# An antibody Fv against a bacterial GIY-YIG domain-containing protein

The target was a bacterial GIY-YIG domain-containing protein: MRCFLYILKSLKDQEYYIGIAEDVEKRLKQHNAGKTFSTRSRRPFLLIYEEEHPTREAARKREMFLKSYAGVKEKRKIVNRIKNIGL

The starting Fv, with heavy (H:) and light (L:) chains each numbered sequentially: VH: EVQLVESGGGLVQPGGSLRLSCAASGFSISIYPMHWVRQAPGKGLEWVASIIAQLGKTYYADSVKGRFTISADTSKNTAYLQMNSLRAEDTAVYYCARESLSSEHFDSLAYWGQGTLVTVSS VL: DIQMTQSPSSLSASVGDRVTITCRASQSISDYLAWYQQKPGKAPKLLIYSASSLASGVPSRFSGSRSGTDFTLTISSLQPEDFATYYCQQNYNVRWTFGQGTKVEIK

This is the structural model for those sequences.
């Protein structure tokens, strides 16, 4: 089953959130509606990046990489794009 | 499956007004930025306006600032371009477009509508 | 605003020719440059993003490169379907600007 890695920017704290979902739009709406307890206090969120993977396992491996120290440079490269659209 | 369909073009006199619509399907305009790009007959492409509906932010080219207003109605999944005080130089095909946020097309206009013609003439 | 100066304005070439189109930015824009192809009566189609990355479904005869503020679109062996107008576009900031276009005519 296809799964997406996605990155959100919190407009409250200006920090990022990395997750995976089969339906990114639905997941973003859940976060912004306050339905995810761990992100409720950080709302609202802006979707800044999404990336398709063939399986949930592949998406999870990518998520773990981008959350790790080894992935910090690549995460920075991805998130620096948001600066160029006036955020 | 992403589709953008412009409508509302036509003939209008200088000083007149027109509202263009961009009906979106396959995605939510509340999540993705929307853009208008125009092309005068026989001329090049010119960015006109952008909206980031989730942030409530709008941006305009200097050539249209103060005369054009971009907006979104998320319940209709439709973006609009209200054009006031129209001038002959506003005559163009108007396209709506959307960026890809995927790694493959992250920073470029991957999705375009078919365009709608606005003619400003006496 | 960032000016994008595109050259030439037009060119004629034969099938099989190598075609080069250039675009110069008025300031540094890093890799934030895209190339579009537009055929008469159609919307633009994305060819190259991030200065040198080939968009999905675009033939490998198309390539892009950057040297400082100078950007190049190359068609290694021109085909009849490549008759079109080509535009560069900076997306370094929200106030996007396009080059004026290069019309490629097949002899």
């Amino acid at each position: 089953m296809r799964c997406f890695l996605y990155i959100l920017k919190s407009l409250k704290d200006q920090e990022y959130y990395i997750g995976i979902a089969e339906d990114v739009e639905k997941r973003l709406k859940q976060h912004n509606a306050g339905k995810t307890f761990s992100t409720r206090s950080r709302r609202p969120f802006l979707l800044i990046y999404e990336e398709e993977h063939p399986t949930r396992e592949a998406a999870r491996k990518r998520e773990m990489f981008l959350k790790s120290y080894a992935g910090v440079k690549e995460k920075r490269k991805i998130v620096n794009r948001i600066k160029n659209i006036g955020l | 499956e992403v589709q953008l369909v412009e409508s509302g073009g036509g003939l209008v006199q200088p000083g007149g007004s027109l509202r263009l619509s961009c009906a979106a399907s396959g995605f939510s305009i509340s999540i993705y930025p929307m853009h208008w790009v125009r092309q005068a007959p026989g001329k090049g492409l010119e960015w006109v306006a952008s909206i980031i509906a989730q942030l409530g932010k709008t941006y305009y080219a200097d050539s249209v600032k103060g005369r054009f207003t971009i907006s979104a109605d998320t319940s209709k999944n439709t973006a609009y371009l209200q054009m006031n005080s129209l001038r002959a130089e506003d005559t163009a095909v108007y396209y709506c477009a959307r960026e890809s946020l995927s790694s493959e097309h992250f920073d470029s206009l991957a999705y375009w509508g078919q365009g709608t013609l606005v003619t400003v003439s006496s | 605003d960032i000016q994008m100066t595109q050259s030439p304005s037009s060119l004629s070439a034969s099938v099989g020719d190598r075609v080069t189109i250039t675009c110069r930015a008025s300031q540094s824009i890093s890799d934030y440059l895209a190339w579009y192809q537009q055929k008469p009566g159609k919307a633009p189609k994305l060819l190259i993003y991030s200065a040198s990355s080939l968009a999905s479904g675009v033939p490998s005869r198309f390539s892009g490169s950057r040297s400082g503020t100078d950007f190049t679109l190359t068609i290694s062996s021109l085909q009849p379907e490549d008759f079109a107008t080509y535009y560069c576009q900076q997306n370094y900031n929200v106030r996007w600007t396009f080059g004026q276009g290069t019309k490629v005519e097949i002899k």

All structures here were modelled, and every statement about binding was a prediction drawn from them rather than a measurement.

## Around target R81

We began with L:Y32L in CDR-L1, and computed binding went down. The tyrosine had rested against target R81 and N84 and made a hydrogen bond to N84. Leucine offers neither a flat ring nor a hydroxyl, which may have mattered, but the model could not place this variant reliably, so its contacts remained unknown. The starting design stayed as our reference, the best design so far.

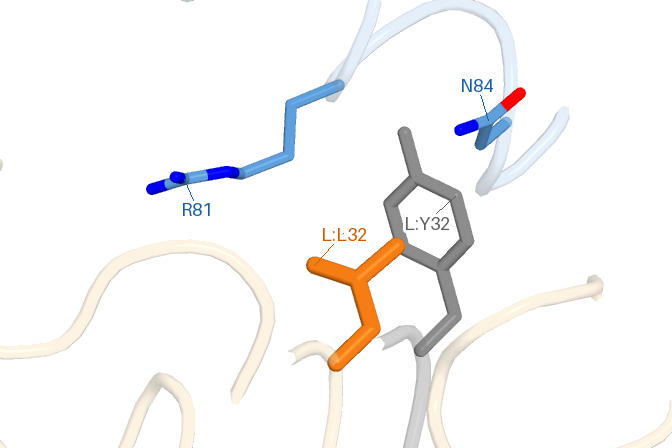
L:Y32L is shown with target R81 and N84, with the old side chain in gray, the new one in orange and target residues in blue. The close-ups each come from a single predicted structure, whose polar contacts are dashed; the description keeps to bonds found in a majority of the models.

H:D107G, in CDR-H3, sent computed binding up. The aspartate had formed a salt bridge with target R81, whereas glycine made no consistent contact. Next door, H:F106 moved off target Y49 and R81 and onto I85. These contacts did not explain the gain, though glycine may have freed the loop to settle differently. This variant became the reference.

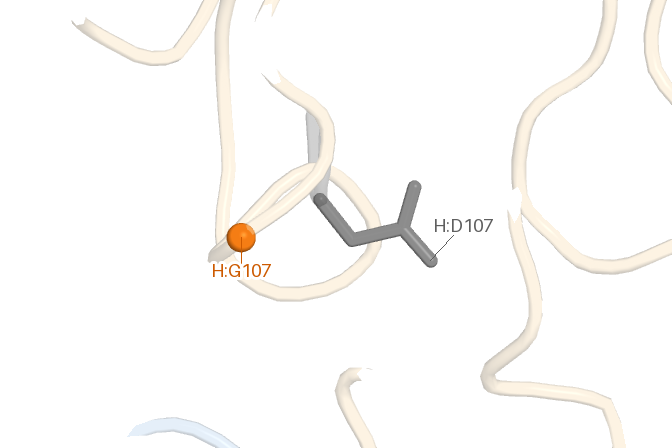
H:D107G is shown with the old binder superimposed on the new pose, and no target residue near enough to draw.

## The heavy-chain loops and the target strand

With H:Q54M in CDR-H2, the design was more likely to bind, by the model. Glutamine had touched target L46 and hydrogen-bonded to the backbone of L47. Methionine kept only the L46 contact, plausibly as a better nonpolar partner for a leucine. CDR-H3 also engaged more of this strand: H:L101 reached target I48, H:S103 paired backbones with E50, and H:F106 returned to Y49, while H:Y32 left E25. We carried the substitution forward.

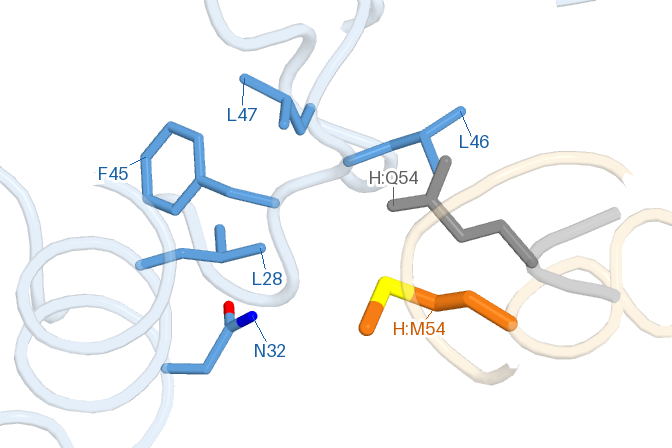
H:Q54M is shown among target L28, N32, F45, L46 and L47.

For H:L101F+H:S102D, both in CDR-H3, computed binding fell sharply. H:L101 had nestled against target L47 and I48 and shared a backbone hydrogen bond with E50, but phenylalanine merely leaned on E50. H:S102 had only grazed E50, and its replacement put a negative charge near target E52. H:S103 and H:F106 both lost target Y49, although new contacts formed elsewhere. Bulk and charge repulsion could each have disturbed the loop, and this variant could not separate them. The reference stood.

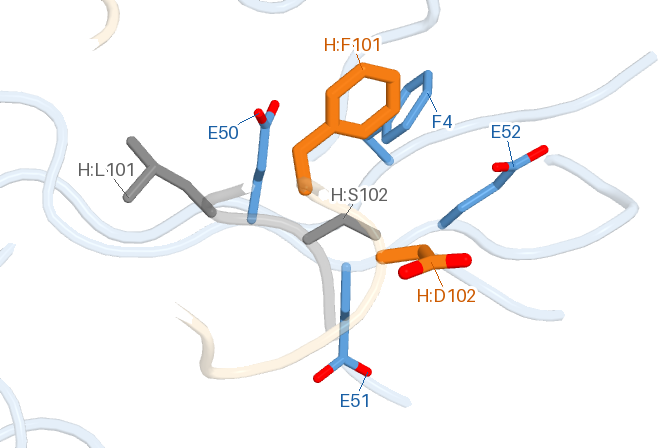
H:L101F+H:S102D is shown with target F4, E50, E51 and E52, the old binder superimposed on the new pose.

Further along CDR-H3, H:F106L left computed binding essentially unchanged. Phenylalanine had covered target Y49, R81 and I82, while leucine lay against I82 and I85 and made a backbone hydrogen bond to R81. Apparently this largely hydrophobic patch did not require an aromatic ring. We kept phenylalanine in the reference.

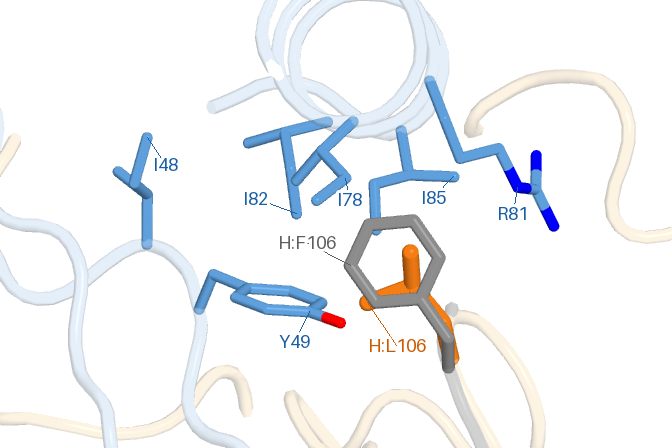
H:F106L is shown with target I48, Y49, I78, R81, I82 and I85.

H:L55Q+L:Y32D, spanning CDR-H2 and CDR-L1, was less likely to bind, by the model. Glutamine still reached target L11 and L46, as H:L55 had, but brought a polar amide to those leucines. Aspartate gave up the contact of L:Y32 with target R81 and only brushed N84. Either change could have been costly, though the result agreed with the earlier drop on replacing that tyrosine. Neither was kept.

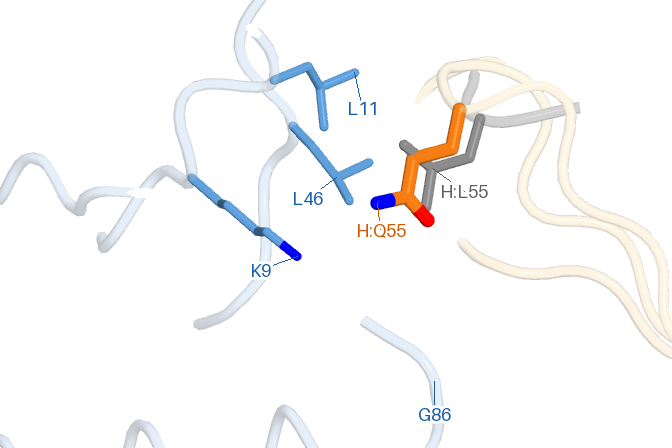
H:L55Q is shown with target K9, L11, L46 and G86.

The CDR-H3 combination H:L101F+H:F106L lowered computed binding. This time H:F101 retained the leucine's contacts with target L47 and I48 and its backbone bond to E50, and added packing against E50 and L87. H:L106 engaged target R81 and I85, leaving Y49 and I82. H:S103 traded its backbone bond with target E50 for a hydrogen bond to Y49. Since H:F106L alone had been neutral on this same reference, suspicion fell on H:L101F, whose ring may have been too bulky to sit comfortably along the strand. We set the variant aside.

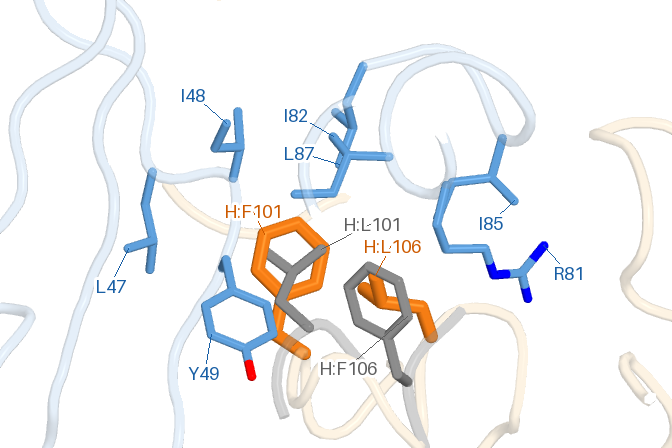
H:L101F+H:F106L is shown with target L47, I48, Y49, R81, I82, I85 and L87.

## The CDR1 loops and the target helices

Computed binding went down with L:D31K, a charge reversal in CDR-L1. Neither side chain touched the target consistently, yet the interface shifted. H:L101 slid from target L47 and I48 to E50, H:F106 exchanged Y49 for L87, and L:Y92 gained a backbone bond to R81. Lysine might have been unwelcome near the target's basic helix, but no direct contact showed that. The aspartate stayed.

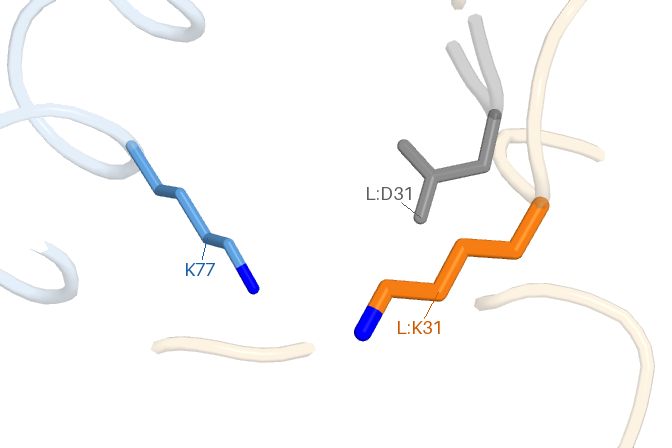
L:D31K is shown with target K77.

In CDR-H1, H:I31T made the design more likely to bind, by the model. Isoleucine had packed against target E25, L28 and L47. Threonine let go of L28 but kept the others and added a hydrogen bond to E25. Its shape seemed suited to this border, offering a hydroxyl for the glutamate and a methyl for nonpolar contact. H:Y32 also regained target E25, while L:N91 lost a hydrogen bond to R81. This became the new reference.

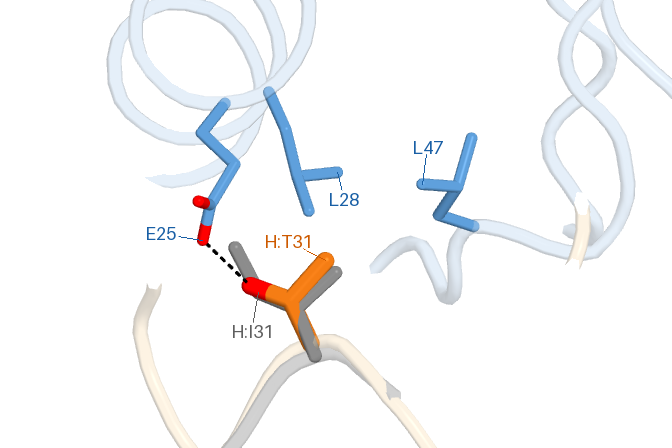
H:I31T is shown with target E25, L28 and L47.

H:F106E+L:Y92S, in the two CDR3 loops, brought a steep drop in computed binding. Glutamate stayed against target I82 and I85 but lost the phenylalanine's contacts with Y49 and R81, including the backbone bond. L:Y92 had only skimmed target N84 and I85, and serine skimmed just N84. H:L101 also lost target I48. Placing a charge against isoleucines was a plausible cause, although the loss of the tyrosine could have contributed. We discarded both substitutions.

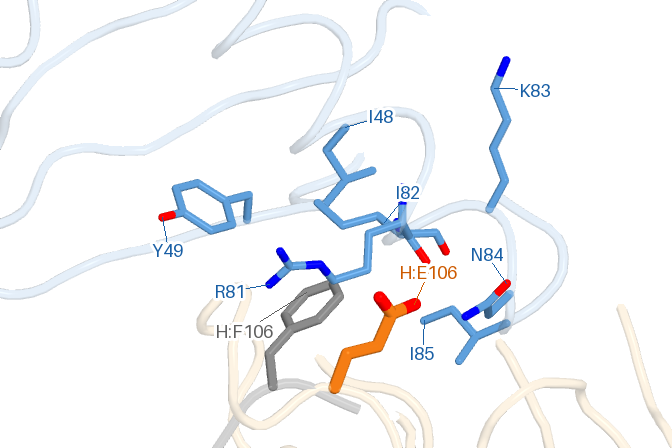
H:F106E is shown with target I48, Y49, R81, I82, K83, N84 and I85.

H:G26S, at the start of CDR-H1, made no appreciable difference to computed binding. Glycine and serine both made only glancing contact with target E25, so the added hydroxyl apparently found little to do. The reference was unchanged.

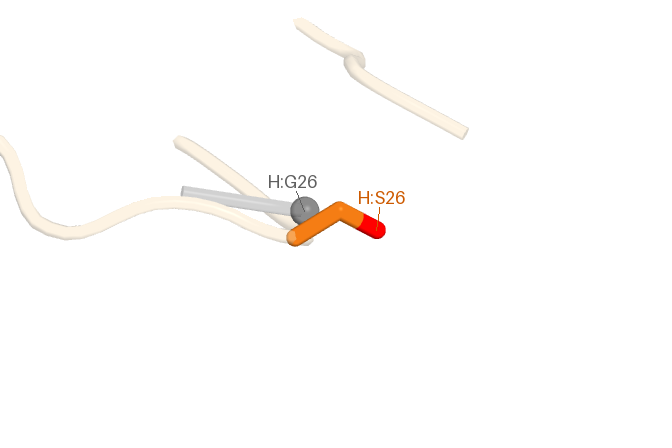
H:G26S is shown with no target residue near enough to draw.

## The target's C-terminal end and the rim

With H:E99Q+H:F106L in CDR-H3, computed binding rose. Glutamine, like the glutamate before it, scarcely reached target I85. Leucine kept the packing against target Y49, R81 and I82 but lost I85 and the backbone bond to R81. Elsewhere, L:N91 gained backbone and side-chain hydrogen bonds to target R81, and H:I52 reached G86. H:F106L had been neutral earlier, hinting that removing the charge at H:E99 helped. However, the reference had changed since then, and H:E99Q was never tested alone. Both were carried forward.

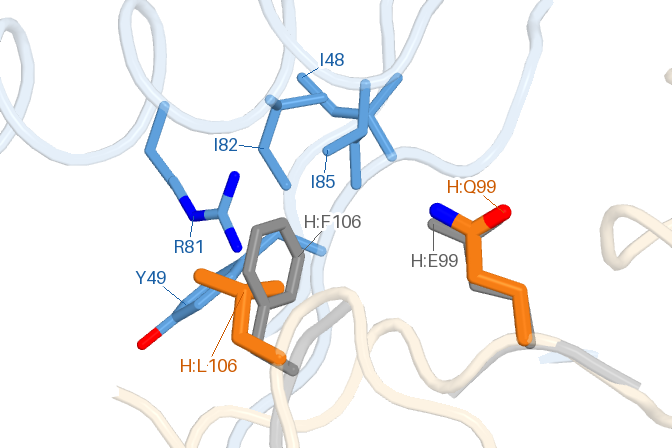
H:E99Q+H:F106L is shown with target I48, Y49, R81, I82 and I85.

H:A53I+L:W96Y, in CDR-H2 and CDR-L3, was more likely to bind, by the model. Neither position had a persistent target contact before or after. L:V94 gained a backbone hydrogen bond with target N84, while H:Y32 lost its packing against E50 and H:P33 left L87. The effect was presumably indirect, through the shape of the loops, and neither substitution could be credited alone. The pair entered the reference.

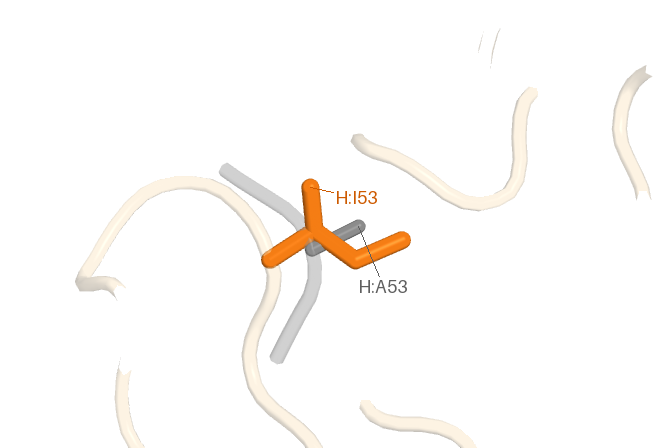
H:A53I is shown with no target residue within drawing range.

Computed binding held steady with L:N93G in CDR-L3. Both residues just brushed target N84 and I85. L:V94 lost its backbone bond with target N84, and H:K57 gained a hydrogen bond to the backbone of G86, so either these changes offset each other or neither mattered much. We retained the asparagine.

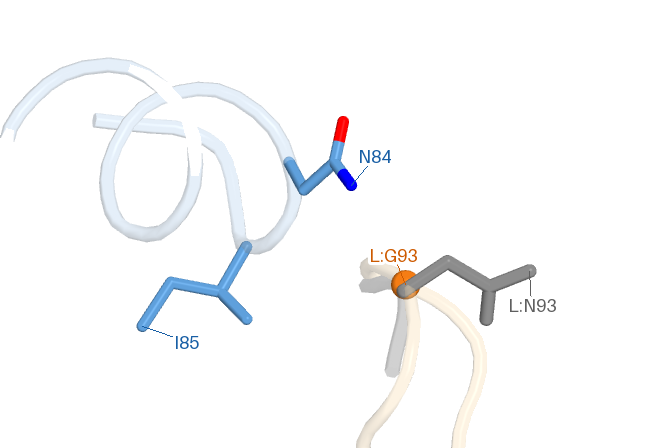
L:N93G is shown with target N84 and I85.

L:S53N, in CDR-L2, left the design about as likely to bind, by the model. Neither serine nor asparagine made lasting contact with the target, consistent with a mild polar swap outside the interface. It was not adopted.

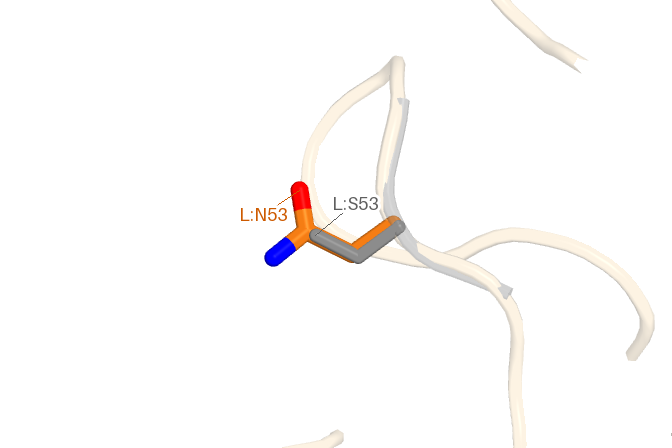
L:S53N is shown with no target residue close enough to appear.

## What this target wanted from a binder

The best design carried H:I31T+H:A53I+H:Q54M+H:E99Q+H:F106L+H:D107G+L:W96Y. Its computed binding was far above that of the start, and the model placed its interface with confidence.

Its sequences were: VH: EVQLVESGGGLVQPGGSLRLSCAASGFSISTYPMHWVRQAPGKGLEWVASIIIMLGKTYYADSVKGRFTISADTSKNTAYLQMNSLRAEDTAVYYCARQSLSSEHLGSLAYWGQGTLVTVSS VL: DIQMTQSPSSLSASVGDRVTITCRASQSISDYLAWYQQKPGKAPKLLIYSASSLASGVPSRFSGSRSGTDFTLTISSLQPEDFATYYCQQNYNVRYTFGQGTKVEIK

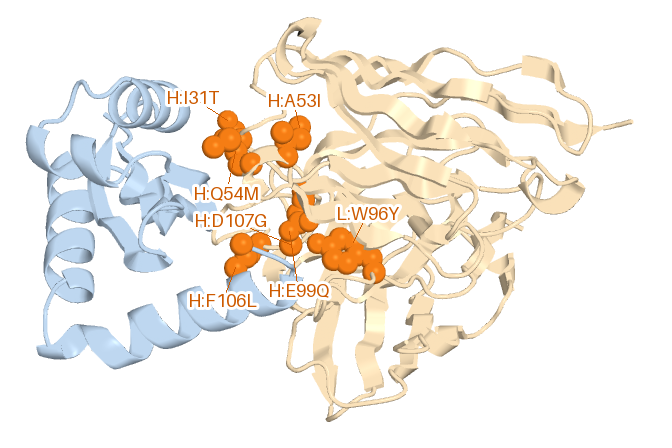
The whole final complex is shown with the target in pale blue, the binder in pale orange and the side chains that differ from the start as orange spheres.

Along the target strand from L46 to E51, the predictions favored nonpolar packing combined with backbone pairing. H:M54 and H:L55 covered target L11 and L46, and H:I52 met G86 and L87. H:L101, better as leucine than as phenylalanine, lay against target L47, I48 and L87, and both it and H:S103 paired backbones with E50. At the acidic edge, the model preferred the small hydroxyl side chain of H:T31 beside target E25, with H:Y32 hydrogen-bonded to E50.

Around target Y49, R81 and I82, the predictions favored a hydrophobic residue, either H:L106 or H:F106, followed by H:G107 in place of the salt-bridging aspartate. The light chain held target R81 through the tyrosine L:Y32 and the hydrogen bonds of L:N91, while L:V94 met N84 to G86.

The predictions argued against replacing L:Y32, enlarging H:L101 or putting lysine in place of L:D31. More tentatively, since each came with another substitution, they also discouraged an acid in place of H:S102 or H:F106 and a polar residue in place of H:L55.